The target was a mitochondrial import inner membrane translocase subunit from Mesangiospermae.

Target sequence: MDTPELQQFLEQEKQKMMVSEMVGKLTNVCWDKCITSTPGSKFSSGETTCLTNCAQRYLDMSVIIAKRFQMQ

Starting minibinder sequence: NKKAKLQAKYNVILAEVFVYKAEEGGEEAKALVKRMLEAFIEGLEKMIEKFEKKPPSEEVEEAIEALEEAKEKVEEAKESV

Modelled complex:
Amino acid sequence: MDTPELQQFLEQEKQKMMVSEMVGKLTNVCWDKCITSTPGSKFSSGETTCLTNCAQRYLDMSVIIAKRFQMQ
Amino acid sequence: NKKAKLQAKYNVILAEVFVYKAEEGGEEAKALVKRMLEAFIEGLEKMIEKFEKKPPSEEVEEAIEALEEAKEKVEEAKESV
Repeated sequence: MDTPELQQFLEQEKQKMMVSEMVGKLTNVCWDKCITSTPGSKFSSGETTCLTNCAQRYLDMSVIIAKRFQMQ
Repeated sequence: NKKAKLQAKYNVILAEVFVYKAEEGGEEAKALVKRMLEAFIEGLEKMIEKFEKKPPSEEVEEAIEALEEAKEKVEEAKESV
């Protein structure tokens, strides 16, 4: 059964999976880049700044990709 | 344990960054950020479920509390977008 409602559902599920992969990759990459030794009970100010800057760059790139994909 | 508490705080930091960038980026960025925050919430829910299946201990209970606090903060962040 191939209906417009089914195709919309499947497309939404694909987008959800893509976003979940983007979040997972961003989370892992920024952790690996910024957390180079076993942290204590808190992040240091340097670690927080590094994580913040890394996350900002990945989100900016993700927005650019999403805009380009949707504008085609 | 300590690792779960740090991961919970990390998710809050990421959510705060995403909300900030959504305010700058317009409607397309807001839609993407909402979907990303939903993924964070689902990830936190799964971690809570894993810890709830562990034998009870003070460390497990503290980890669950930290994860639930992070989930609430991320949910609030999503509503602000």

All structures and binding effects described here were predicted by computation, and none was measured.

Trial 1 changed Y to L at position 10, K to L at position 21 and A to Y at position 39. Binder Y10 had hydrogen-bonded to the target backbone at T27 and W31 and packed against T27, W31, F43 and L51. K21 had touched target L59 and formed a salt bridge with D60, while A39 had touched target V23. The variant ranked far worse than the starting design, which remained the running best. No reliable binding pose emerged, and no single edit could be blamed.

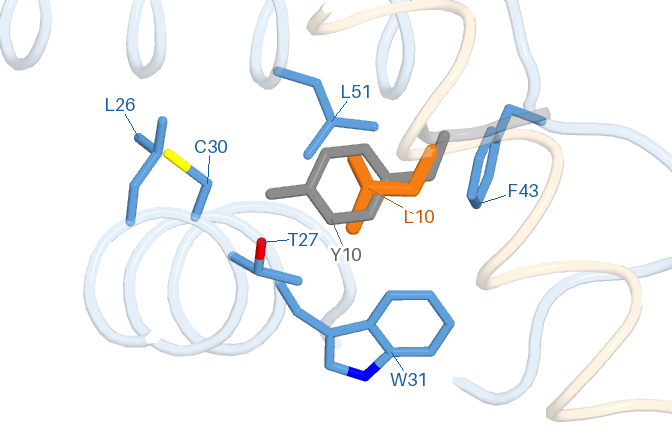
Y to L at position 10, with the old side chain in gray, the new one in orange and target residues, including T27, W31, F43 and L51, in blue. In every panel, a dashed line is a polar contact in that particular model; the text goes by what most predictions agree on, which may be fewer bonds.

Trial 2 changed L to M at position 32, in the binder's second helix, where leucine had rested against target S62 and V63. Predicted binding was far weaker. The complex could not be modelled with confidence, leaving the cost of this conservative edit unexplained.

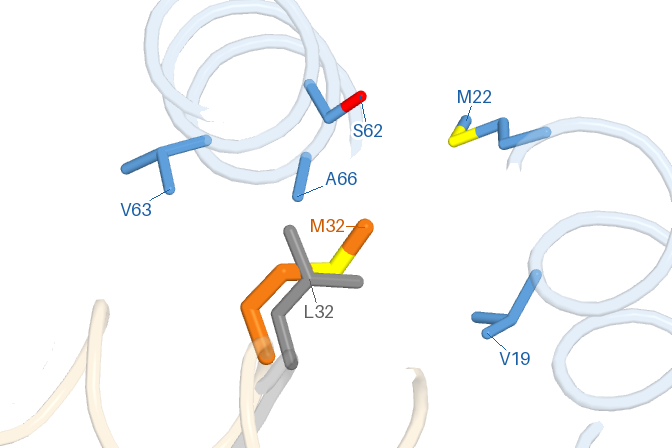
L to M at position 32, with target V19, M22, S62 and V63.

Trial 3 paired Y to M at position 10, the first-helix contact with target T27, W31, F43 and L51, with E to I at position 42, which had no consistent target partner. Predicted binding was essentially unchanged, and neither edit was kept. M10 reached the same target residues without the hydrogen bonds. Its flexible, nonpolar chain, along with added packing elsewhere, may have compensated for their loss.

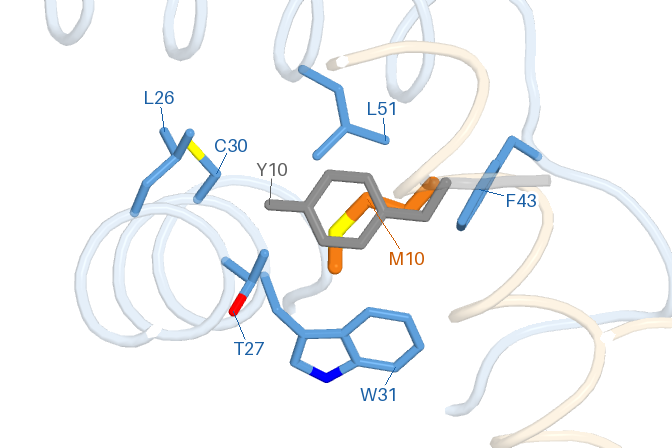
Y to M at position 10, with target T27, W31, F43 and L51.

Trial 4 changed K to E at position 9 and R to S at position 35. K9, in the first helix, had only grazed target F43, and R35, in the second, had touched target V19. The pair was predicted to improve binding and entered the running best. E9 lay against target K42 and F43, S35 kept the V19 contact, and binder L6 reached target S41. A negative charge plausibly suited the neighborhood of K42 better than a positive one, although neither edit was tested alone.

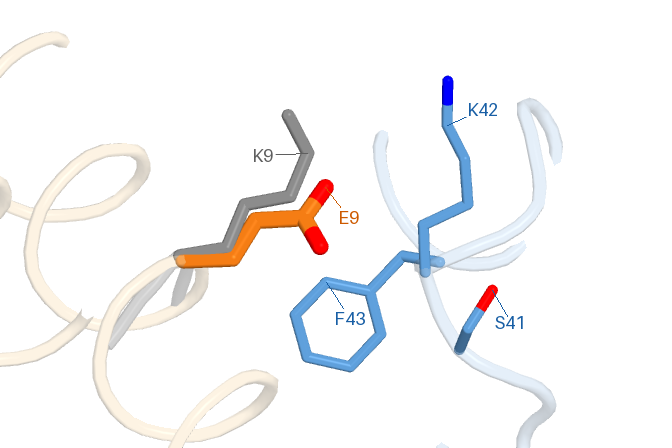
K to E at position 9, with target S41, K42 and F43.

Trial 5 changed Y to I at position 10 and Y to Q at position 20. Y10 had hydrogen-bonded to target T27 and W31, whereas Y20 had only brushed target Q56. This variant ranked worse than the running best. Q20 stayed peripheral, but I10 lost both the hydrogen bonds and the packing against W31. Methionine had preserved that packing, suggesting that reach toward W31 mattered.

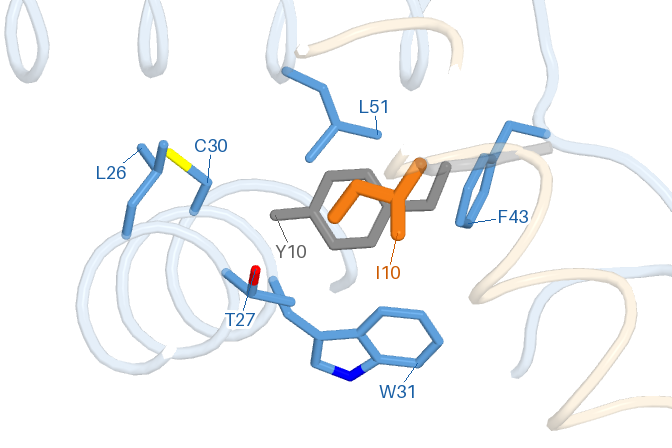
Y to I at position 10, with target T27, W31, F43 and L51.

Trial 6 changed K to N at position 21, where the first-helix lysine had touched target Q56 and L59 and paired with D60. The edit was predicted to impair binding. N21 retained only L59, and binder E28 lost contact with target K67. The missing salt bridge was a likely cause in this background.

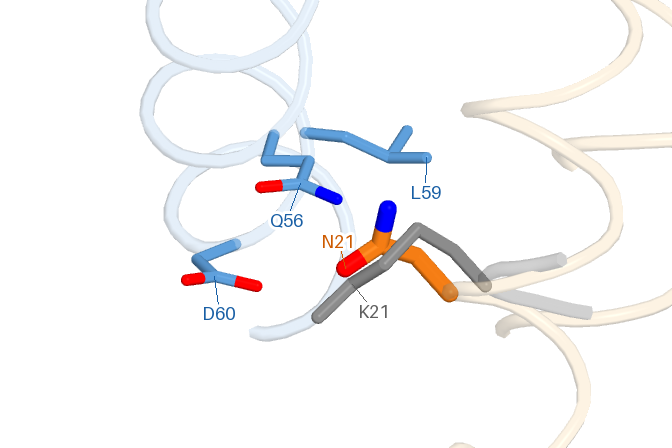
K to N at position 21, with target Q56, L59 and D60.

Trial 7 combined E to D at position 9, Y to E at position 10 and L to A at position 14. On the target, E9 had contacted K42 and F43, Y10 the patch around W31, and L14 the side chain of L26. Predicted binding was far weaker, and no dependable pose was found. Removing nonpolar bulk while placing a charge against a hydrophobic patch probably contributed, but the effects could not be separated.

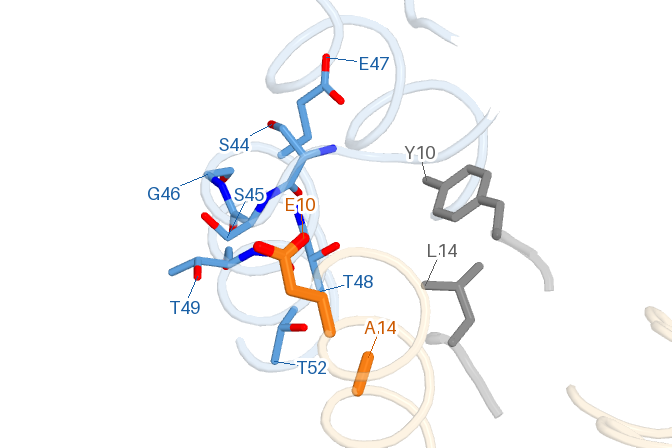
Y to E at position 10 and L to A at position 14, overlaid on the earlier design's pose, with target S44 through T49 and T52.

Trial 8 changed E to I at position 9, beside target K42 and F43. The variant ranked far worse. It could not be placed reliably on the target, so contacts offered no explanation, though a branched, nonpolar residue may have been poorly suited to the loop carrying K42.

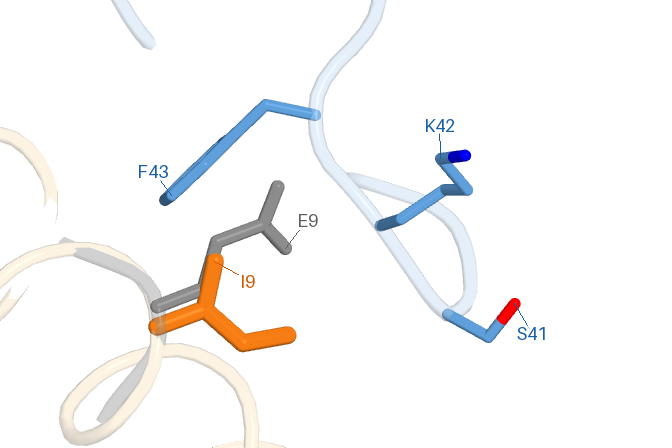
E to I at position 9, overlaid on the earlier design's pose, with target S41, K42 and F43.

Trial 9 changed F to L at position 40, a second-helix contact with target V23. Predicted binding was stronger, and the variant became the running best. L40 still touched V23, now joined by binder A39, while binder L32 lost target S62 and V63. The smaller hydrophobic side chain may have let the helix settle more comfortably against V23.

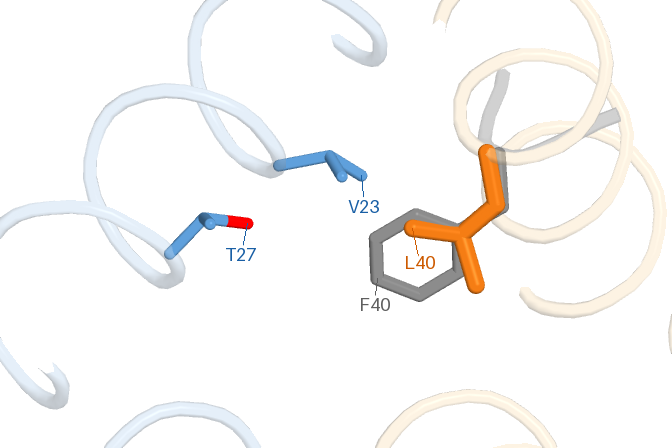
F to L at position 40, with target V23 and T27.

Trial 10 changed F to L at position 18, where the ring had extended from the first helix to target L26 and L59. The result ranked worse. L18 reached only L59, and a new hydrogen bond from binder E9 to the target F43 backbone did not offset the change. Leucine was probably too short to span both target leucines.

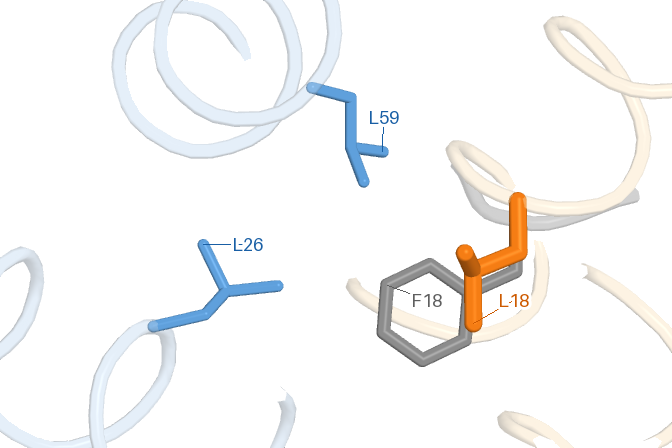
F to L at position 18, with target L26 and L59.

Trial 11 changed L to H at position 40, next to target V23. This edit was predicted to impair binding severely. H40 still touched V23, but binder A39 no longer did, binder K2 lost target S41, and binder L32 returned to target S62 and V63. A polar ring may have fitted poorly beside the valine and shifted the binder.

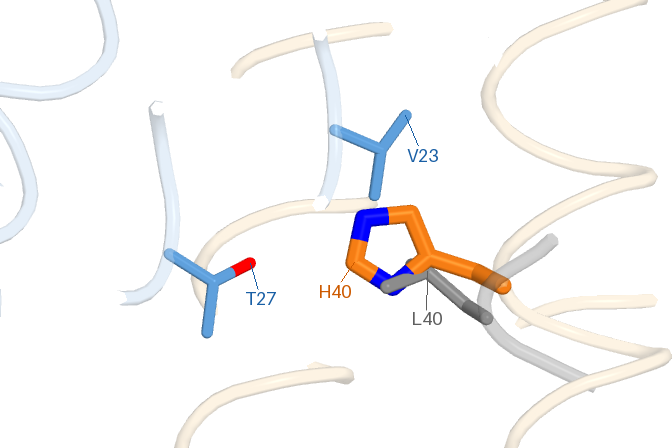
L to H at position 40, with target V23 and T27.

Trial 12 combined F to L at position 18, the contact with target L26 and L59, with A to G at position 29, which had no persistent target contact. Predicted binding was weaker. L18 again lost L26, and G29 gained no partner. The resemblance to trial 10 suggested that removing the ring was enough to explain the decline.

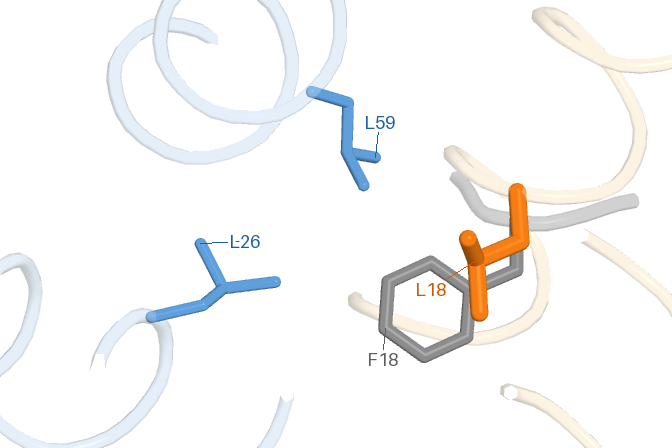
F to L at position 18, shown beside target L26 and L59.

Trial 13 changed K to N at position 21, S to Y at position 35 and A to S at position 39. On the target, K21 had engaged L59 and D60, S35 had touched V19, and A39 had touched S20 and V23. The combination ranked better, and all three edits were carried forward.

N21 gave up the salt bridge but hydrogen-bonded to target Q56 and lay against L59 and F69. Y35 covered target Q15, K16 and V19, and S39 hydrogen-bonded to target S20. Binder E9 also gained a hydrogen bond to the target F43 backbone, while L40 lost its target contact. Since N21 alone had ranked worse in trial 6, the second-helix edits may have supplied the gain, or asparagine may have fitted better in this background.

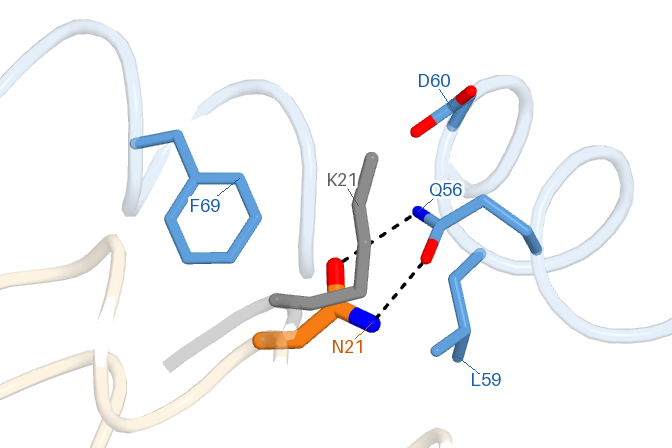
K to N at position 21, with target Q56, L59, D60 and F69.

Trial 14 changed V to L at position 17, Y to H at position 20 and N to D at position 21. V17 had sat against target T52 and A55, Y20 had skimmed target Q56, and N21 had engaged target Q56, L59 and F69. Predicted binding was far weaker. L17 shifted to target A55, Q56 and L59, H20 had no stable partner, and D21 scarcely reached Q56. Hydrogen bonds to the target backbone at W31 and F43 also disappeared. Crowding at position 17 and repulsion between binder D21 and target D60 were both plausible causes.

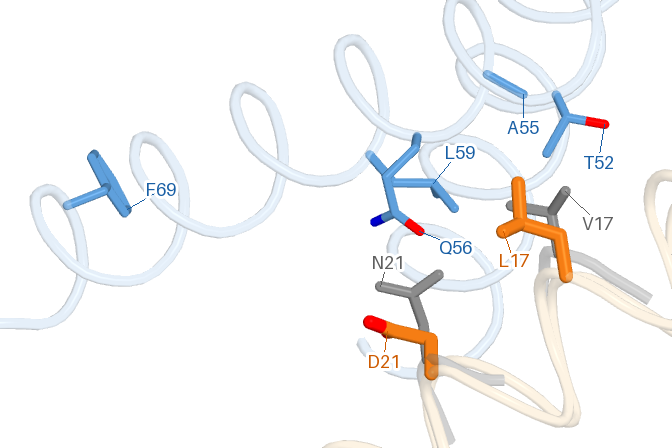
V to L at position 17 and N to D at position 21, with target T52, A55, Q56, L59 and F69.

Trial 15 changed N to H at position 21, the hydrogen-bond partner of target Q56, and Y to S at position 35, which had covered target Q15, K16 and V19. Together the edits were predicted to impair binding. H21 touched only target L59, and S35 only target V19. Either reduction in contact could have accounted for the result.

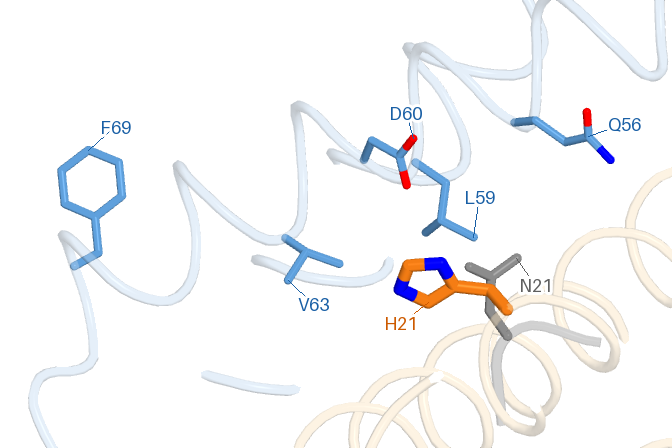
N to H at position 21, with target Q56, L59, D60 and F69.

Trial 16 changed I to H at position 13 and G to Q at position 26. I13, in the first helix, had nestled against target F43, T48 and L51, whereas G26 lay in a binder loop without a regular target contact. The variant ranked far worse and yielded no trustworthy pose. A polar ring in a largely hydrophobic site was a likely cause, although losing the loop glycine might also have strained the binder.

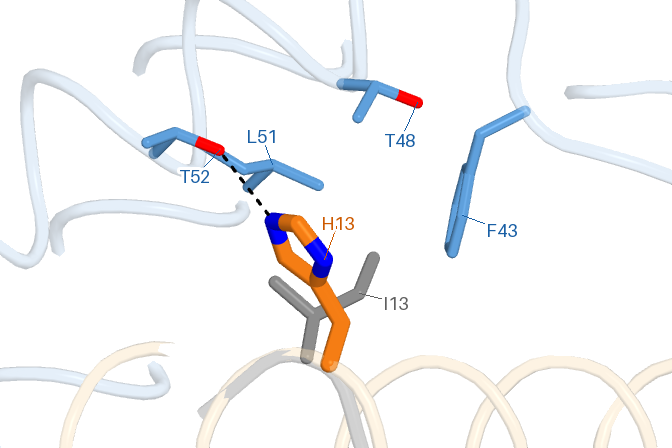
I to H at position 13, with target F43, T48, L51 and T52.

Trial 17 changed E to Q at position 9, which had hydrogen-bonded to the target F43 backbone, and V to T at position 17, which had touched target T52 and A55. Predicted binding was weaker. Q9 preserved the glutamate's contacts, T17 exchanged target T52 for Q56, and binder F18 lost target V23 and L59. The polar threonine may have disturbed nearby packing, though the lost charge at position 9 could also have mattered.

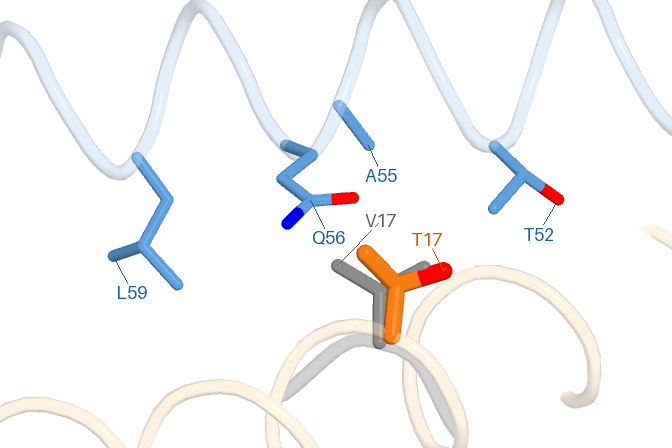
V to T at position 17, with target T52, A55, Q56 and L59.

The best design overall came from trial 13 and ranked far better than the start. It carried E9, N21, Y35, S39 and L40, accumulated over trials 4, 9 and 13.

Final sequence: NKKAKLQAEYNVILAEVFVYNAEEGGEEAKALVKYMLESLIEGLEKMIEKFEKKPPSEEVEEAIEALEEAKEKVEEAKESV

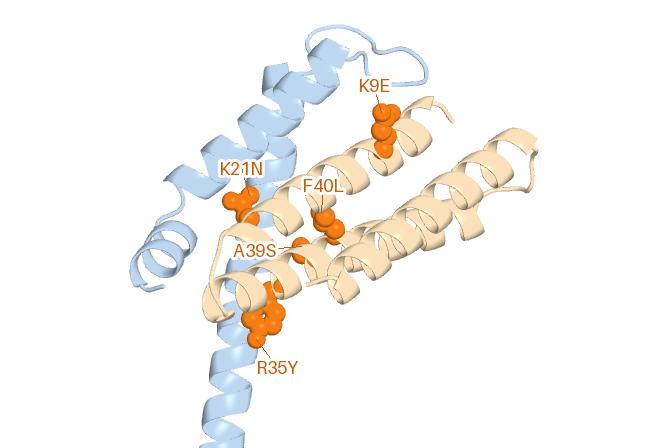
The final complex, with the target in pale blue, the binder in pale orange and side chains that differ from the start as orange spheres.

Against this target, the predictions favored a largely hydrophobic face on the binder's first helix. L6 and I13 met the region around target F43, a compact V17 met target T52 and A55, and an aromatic F18 spanned target V23, L26 and L59. Position 10 did best with a side chain that reached target W31, either tyrosine or, in one paired trial, methionine. Polar residues flanked this face, with glutamate at position 9 by the target loop and, at position 21, lysine paired with target D60 or, alongside Y35 and S39, asparagine bonded to target Q56.

On the second helix, the favored design placed Y35, M36 and a small, hydrogen-bonding S39 along target Q15 to V23, with L32 against target Q15, I64, I65 and R68. Leucine was preferred to phenylalanine at position 40. Single edits argued against isoleucine at position 9, leucine at 18, methionine at 32 and histidine at 40. Less directly, combined edits argued against isoleucine at 10, glutamate at 10, histidine at 13, added bulk or polarity at 17, and a negative charge at 21.